Engineer: The target is a DUF6314 domain-containing protein from Cryptosporangium: MNPYDLVGEWELARRVVDQATGVHGRVSGDLRVSAETEGLVFAESGVLLWEGHRLPVSRVSRLRSVDGEWWMLFEDGRPFHPWRPGVPVVHPCGADTYDGLVDVDQDGRRMRTLWDVHGPAKSQRLITRFTRRGGFRQIG

The starting antibody Fv, with heavy (HC) and light (LC) chains each numbered sequentially, is: VH: EVQLVQSGAEVKKPGSSVKVSCKASGYTFTDHYMHWVRQAPGQGLEWIGEIDPEDGGTKYNQKFKDRATLTVDKSTSTAYMELSSLRSEDTAVYYCARSIDKTDPGGLDVWGQGTLVTVSS VL: DIQMTQSPSSVSASVGDRVTITCKASQSIYDELAWYQQKPGKSPKLLIYKAEGRQSGVPSRFSDSGSGTDFTLTISSLQPEDFATYFCQQDVSFTLTFGGGTKVEIK

The predicted pose of the binder on its target:
Amino acid sequence: MNPYDLVGEWELARRVVDQATGVHGRVSGDLRVSAETEGLVFAESGVLLWEGHRLPVSRVSRLRSVDGEWWMLFEDGRPFHPWRPGVPVVHPCGADTYDGLVDVDQDGRRMRTLWDVHGPAKSQRLITRFTRRGGFRQIG
Amino acid sequence: EVQLVQSGAEVKKPGSSVKVSCKASGYTFTDHYMHWVRQAPGQGLEWIGEIDPEDGGTKYNQKFKDRATLTVDKSTSTAYMELSSLRSEDTAVYYCARSIDKTDPGGLDVWGQGTLVTVSS
Amino acid sequence: DIQMTQSPSSVSASVGDRVTITCKASQSIYDELAWYQQKPGKSPKLLIYKAEGRQSGVPSRFSDSGSGTDFTLTISSLQPEDFATYFCQQDVSFTLTFGGGTKVEIK
């Protein structure tokens, strides 16, 4: 899949599970993927429901080709992970480790990310599903 | 009340085709994926494919990709599954089932009553 | 595709027994598993979508556990109405696959 095929509007649903306590959180929102000169911008926005609290959340990430390989970067340009749909990736972050998997459906209608975060003080799982909003091109 | 009502049982000869209908009511038809699942006698459940009723976009189990066709008619809130080049091993109950919503496509919370398709010479 | 292996294929148990059904995925499906109950001559009924918990109206004697590749459905105190076949199903891939089923018979 060409990463530029991801341009468009997506519905976002995320589950956050604290594996030590079993407490669940949910994010409902949107992802907008837009093209820029050197790659793509992934702009997430939504509302986190966690233990009865509702909090607005947002995140901007950038997908760029670096030395012939696509990388997901944080907003400030620091590397997050290589873009390898279907292949497990690892991101160390301080004392924590993020084990991830990104999947993109062949028809371009759905994406899914799975992150297991492990560290001295936390164990969390984040499962995010993205579904293409209307107007997207049919494949198949 | 959310409901999926399927067309009646069919008896078919090998090499023919069958088209099963699934009429939805009690919910917004375009807000949920529609899935088709079959069950041969005494056997487990086998996913055939899914369709997005909003735009007609489909995804198929590779086993059925060349023989199955999923369609919808939004004006009647009806989904269809057509299976061609029938063989005796296609004898099964065919179910339609909807997803919980488009962001949780794997939870099938409402099922049709099933349509028995018998393929015999 | 992700293969789902379910065991046992059948079990006979008495009312009040604890029944455990296992489901093994050919690769990690994290927590993305559903359990269905099917009574003879009827359509399957969604019992548990693991990430969401028990569906509305499902008795608390039904619970699930596991993560990754190994999952269980437990009926803590079997009731006569629990005579049925149970299926697991994954939805991590963009295709759905089901386990082969476990028939629970009441002695």

Analyst: All structures and binding outcomes here are computed predictions, not measurements.

Engineer: Does the mutant with HC D52Y, HC D104V and LC T95R bind better or worse than our starting reference? HC D52 forms a salt bridge with target R109, HC D104 with target R26 and R129, and LC T95 has no stable contact.

Analyst: Neither; predicted binding is about equal, so the reference stays. Those bridges go, and the valine and arginine only graze the target. HC Y52 hydrogen-bonds to target E11 and HC K102 pairs with it, which may compensate.

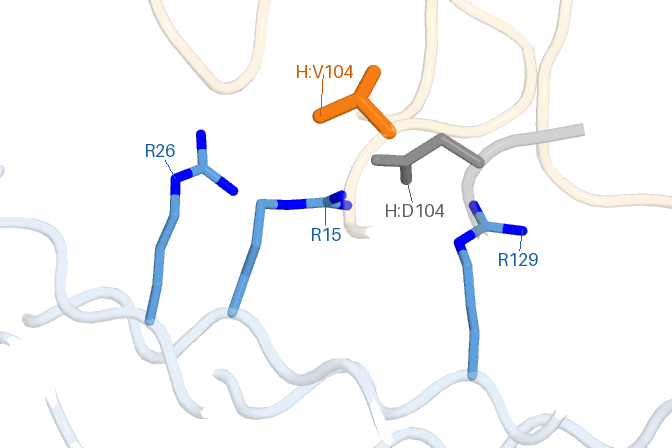
HC D104V, with the old side chain gray, the new one orange, and target R15, R26 and R129 blue. In every panel, a dashed line is a polar contact in that particular model; the text goes by what most predictions agree on, which may be fewer bonds.

Engineer: How would you classify HC D52W, HC D104Y and LC V92E? The aspartates make those same bridges, and LC V92 has a backbone hydrogen bond to target R112.

Analyst: Strongly detrimental to predicted affinity. No reliable pose emerges, so contacts cannot explain the drop.

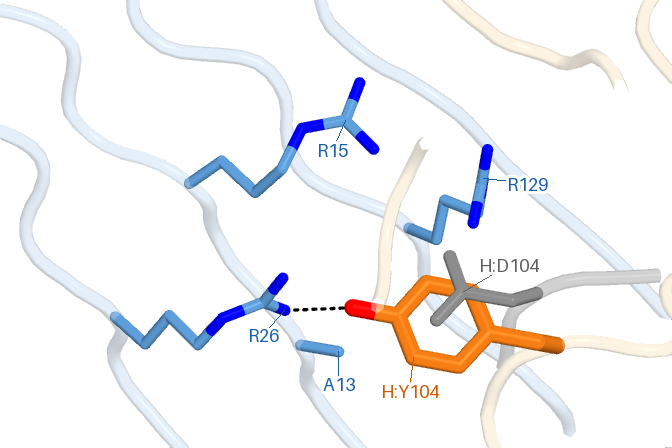
HC D104Y with target A13, R15, R26 and R129.

Engineer: Could LC V92F alone, at that backbone contact with target R112, boost binding?

Analyst: Yes, a boost is predicted, and this mutant becomes the reference. Phenylalanine keeps the hydrogen bond and also rests against target R112. An aromatic ring suits arginine's long, flat-tipped side chain, which probably explains the gain.

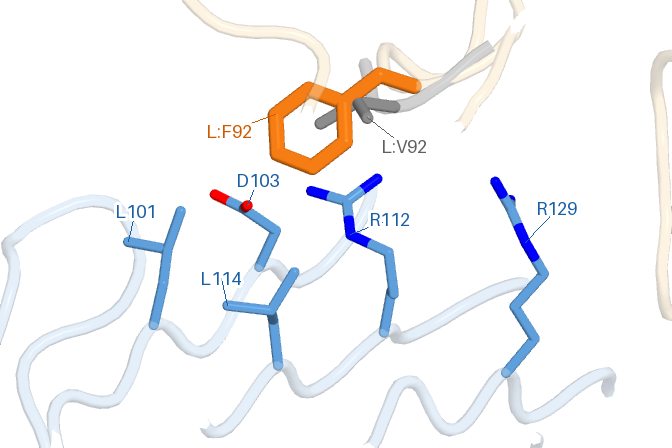
LC V92F with target D103, R112 and L114.

Engineer: LC D31 forms a salt bridge with target R125. Does LC D31I retain, exceed or fall short of the reference's binding?

Analyst: It falls short in the prediction. Isoleucine trades the bridge for contact with target I127, and HC P105 loses contact with target R129. A bulky hydrophobic group may fit poorly here.

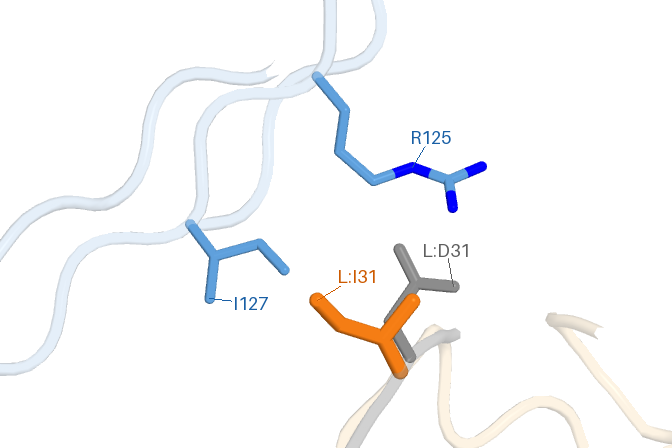
LC D31I with target R125 and I127.

Engineer: Is swapping that same bridging aspartate for serine, LC D31S, better or worse?

Analyst: Neither; modelled binding is about level, and we keep the reference. Serine only brushes target R15, R125 and I127, while LC F94 gains contact with target R112. The bridge thus seems dispensable, suggesting that isoleucine's shape or greasiness was the problem.

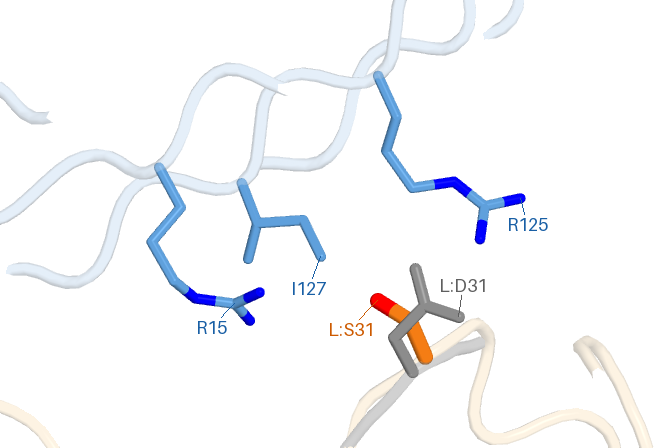
LC D31S with target R15, R125 and I127.

Engineer: Classify LC A51G with LC E52D. In the reference, the alanine lies against target R15 and the glutamate hardly reaches target R26.

Analyst: Enhancing, by prediction, so both swaps carry forward. LC D52 forms a salt bridge with target R26. Glycine makes no lasting contact, but LC K50 now leans on target R15. Either the bridge or the extra room could be responsible.

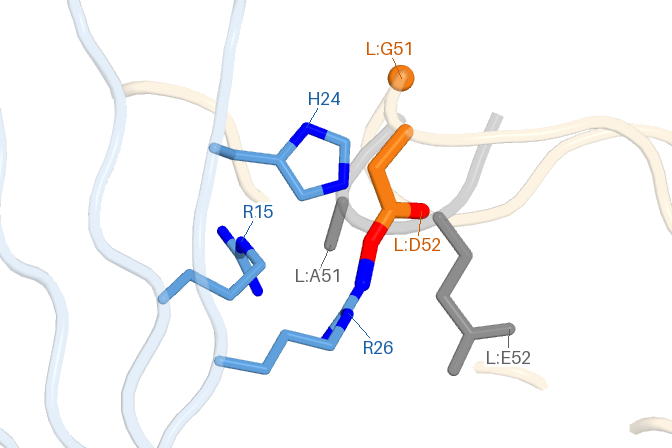
LC E52D and LC A51G with target R15, H24 and R26.

Engineer: Could HC D55F, LC D52F and LC D91F strengthen binding? These aspartates pair with target R109, R26 and R129, respectively.

Analyst: No, it is expected to stay level, and the reference stands. The pose shifts: HC F55 meets target R133 and G134, LC F52 skims target H24, and LC F91 has a backbone hydrogen bond to target R129. New bridges, HC D101 to target R26 and HC K102 to target E11, may offset those lost.

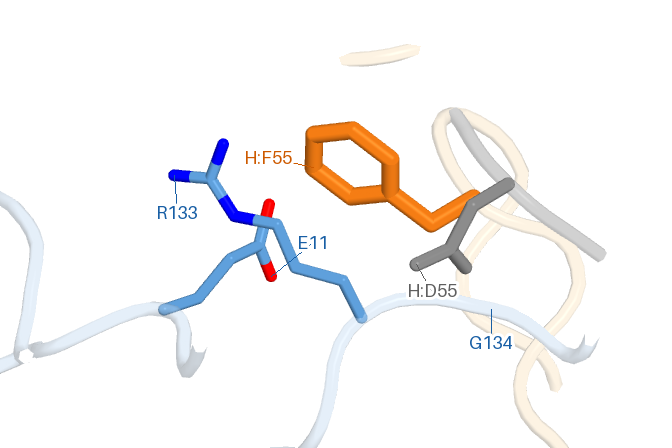
HC D55F with target E11, R133 and G134, the old binder overlaid on the new pose.

Engineer: Does the mutant with HC Y33E, G57Q and K102S match the reference? The tyrosine sits against target R110 and T131, the glycine grazes target R109, and the lysine has a backbone hydrogen bond to target T131.

Analyst: Its computed binding falls short. HC E33 bridges to target R110, HC Q57 contacts target R109, and HC S102 hydrogen-bonds to target E11. These may not repay the lost tyrosine packing, though no swap is isolated.

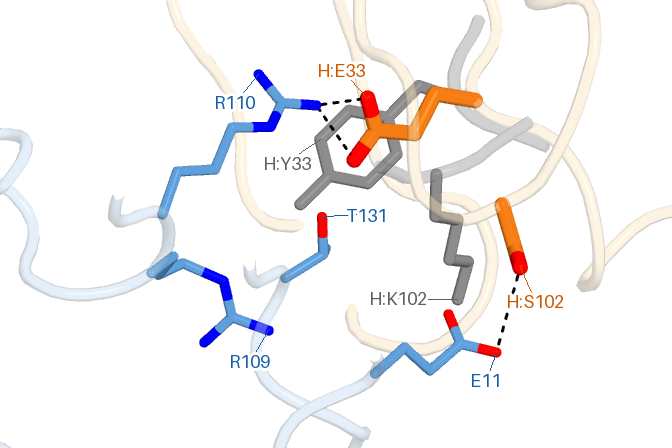
HC K102S and HC Y33E with target E11, R109, R110 and T131.

Engineer: Is binding better or worse with HC Y33L, HC G57L and LC E32T? The HC positions touch the target as just described, and LC E32 bridges to target R15 and R129.

Analyst: Far worse, as modelled. HC L33 loses steady contact, and LC T32 only skims target R15 and I127. HC L57 lies against target R109, whose bridges to HC D52 and D55 disappear. Losing charge pairs on both chains probably contributes.

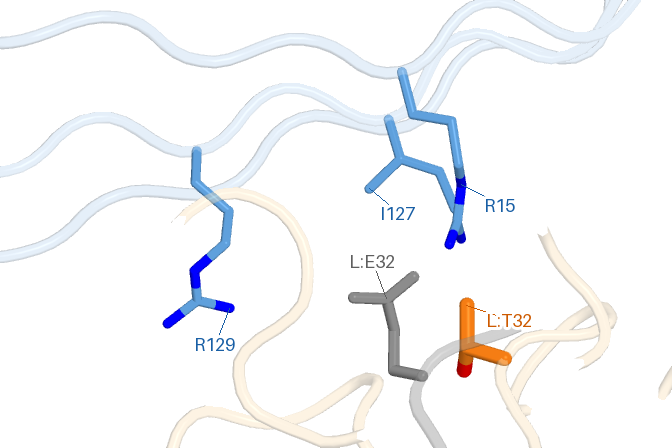
LC E32T with target R15, I127 and R129.

Engineer: Is HC D104Y with LC F94D enhancing, neutral or detrimental? HC D104 currently pairs with target R129, and LC F94 covers target D103, D105, R110, M111 and R112.

Analyst: Severely detrimental, the prediction says. HC Y104 rests on target R15 without the bridge, and LC D94 puts a negative charge near target D105. Trading broad packing for repulsion looks costly, although the tyrosine may share the blame.

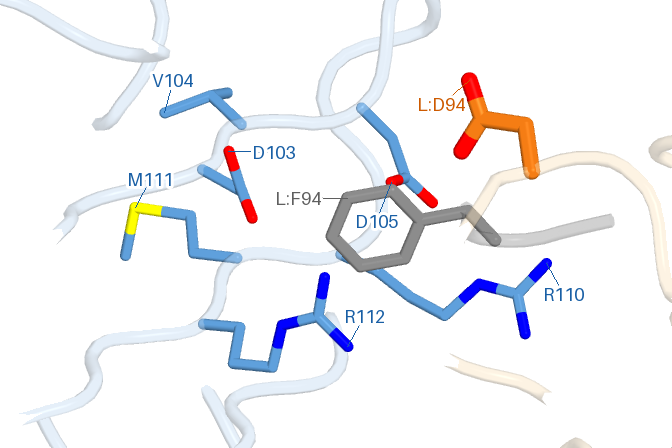
LC F94D with target D103, D105, R110, M111 and R112.

Engineer: Could HC K102R, HC D104N and LC D52E raise affinity? The lysine has its backbone bond to target T131, and the aspartates pair with target R129 and R26, respectively.

Analyst: Yes, predicted affinity rises, making this the reference. HC R102 packs and forms a salt bridge with target E11, and makes backbone-mediated hydrogen bonds with target R110, T131 and R132. HC N104 hydrogen-bonds to target R129, and LC E52 to target H24. Arginine's wider network plausibly helps, but the swaps come together.

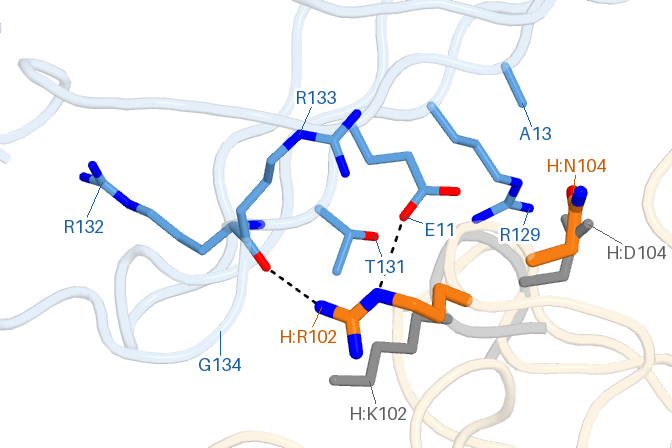
HC K102R and HC D104N with target E11, R129, T131 and R132.

Engineer: Do HC Y33D, LC Y30V and LC K50Y retain that binding? HC Y33 contacts target R110 and T131, LC Y30 contacts target L114 and R125, and LC K50 touches target R15 despite their like charges.

Analyst: They are predicted to fall short. HC D33 bridges to target R110, and both LC replacements keep their packing partners. However, HC N104 loses its bond to target R129, and LC D31 its bridge to target R125. Smaller side chains may replace the two tyrosines poorly.

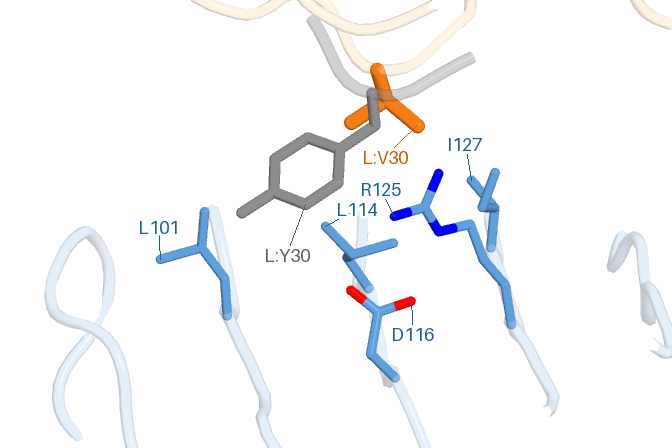
LC Y30V with target L101, L114 and R125.

Engineer: Do HC E54K, HC R102K and LC F92V leave binding better or worse? The glutamate touches target G134, the arginine holds its network around target E11, and the phenylalanine lies on target R112.

Analyst: Much worse, by computation. HC K54 sits near the like-charged target R133, HC K102 keeps only the bridge to target E11, and LC V92 still contacts target R112. Repulsion and a thinner network probably combine with undoing the favorable phenylalanine swap.

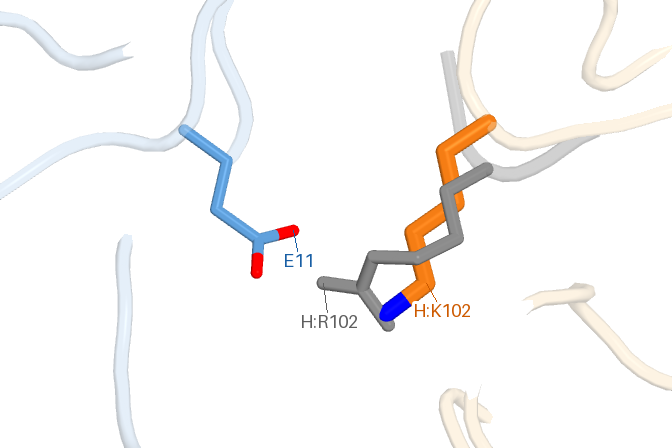
HC R102K with target E11, the old binder overlaid on the new pose.

Engineer: How do you classify LC D31W with LC E52S? The aspartate bridges to target R125, and the glutamate packs against and hydrogen-bonds to target H24.

Analyst: Detrimental to modelled affinity. Tryptophan lies on target L114 and R125, while LC Y30 loses contact with that arginine and serine holds nothing steadily. This fits bulky hydrophobes being unwelcome at LC 31, though losing target H24 may also matter.

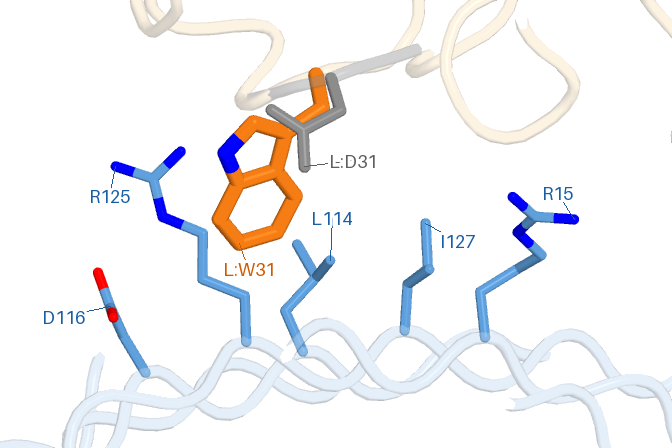
LC D31W with target L114, R125 and I127.

Engineer: Which design is best overall?

Analyst: The one with HC K102R, HC D104N, LC A51G and LC V92F, with LC 52 back at glutamate. Its predicted binding is far better than the start's: VH: EVQLVQSGAEVKKPGSSVKVSCKASGYTFTDHYMHWVRQAPGQGLEWIGEIDPEDGGTKYNQKFKDRATLTVDKSTSTAYMELSSLRSEDTAVYYCARSIDRTNPGGLDVWGQGTLVTVSS VL: DIQMTQSPSSVSASVGDRVTITCKASQSIYDELAWYQQKPGKSPKLLIYKGEGRQSGVPSRFSDSGSGTDFTLTISSLQPEDFATYFCQQDFSFTLTFGGGTKVEIK

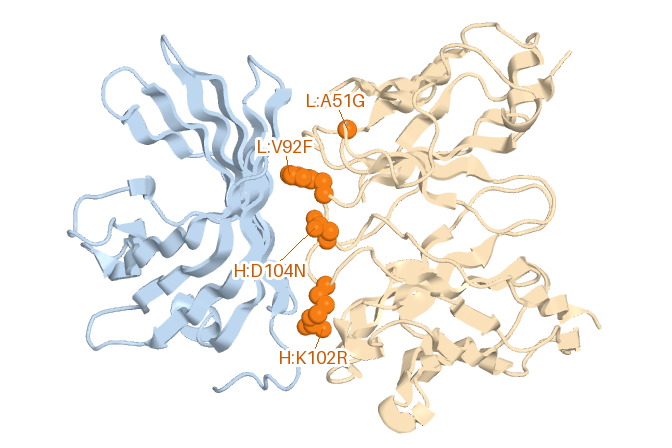
The final complex, target pale blue and binder pale orange, with side chains that differ from the start as orange spheres.

Engineer: What does this target want from a binder?

Analyst: The predictions favor meeting its arginine-rich face with acids and aromatic rings. HC E50, D52 and D55 pair with target R110 or R109, and LC E32 with target R15 and R129. Rings at HC 33 and LC 30, 92 and 94 supply packing, though only LC F92 is supported by a lone swap. The favored combination also has arginine at HC 102 facing target E11, a polar HC 104 facing target R129, and glycine then an acid at LC 51 and 52.

They disfavor bulky hydrophobes at LC 31, where serine is tolerated. Less certainly, since the evidence comes from combined swaps, they discourage replacing HC Y33 or LC E32, putting tyrosine at HC 104, and placing like charges beside target D105 or R133.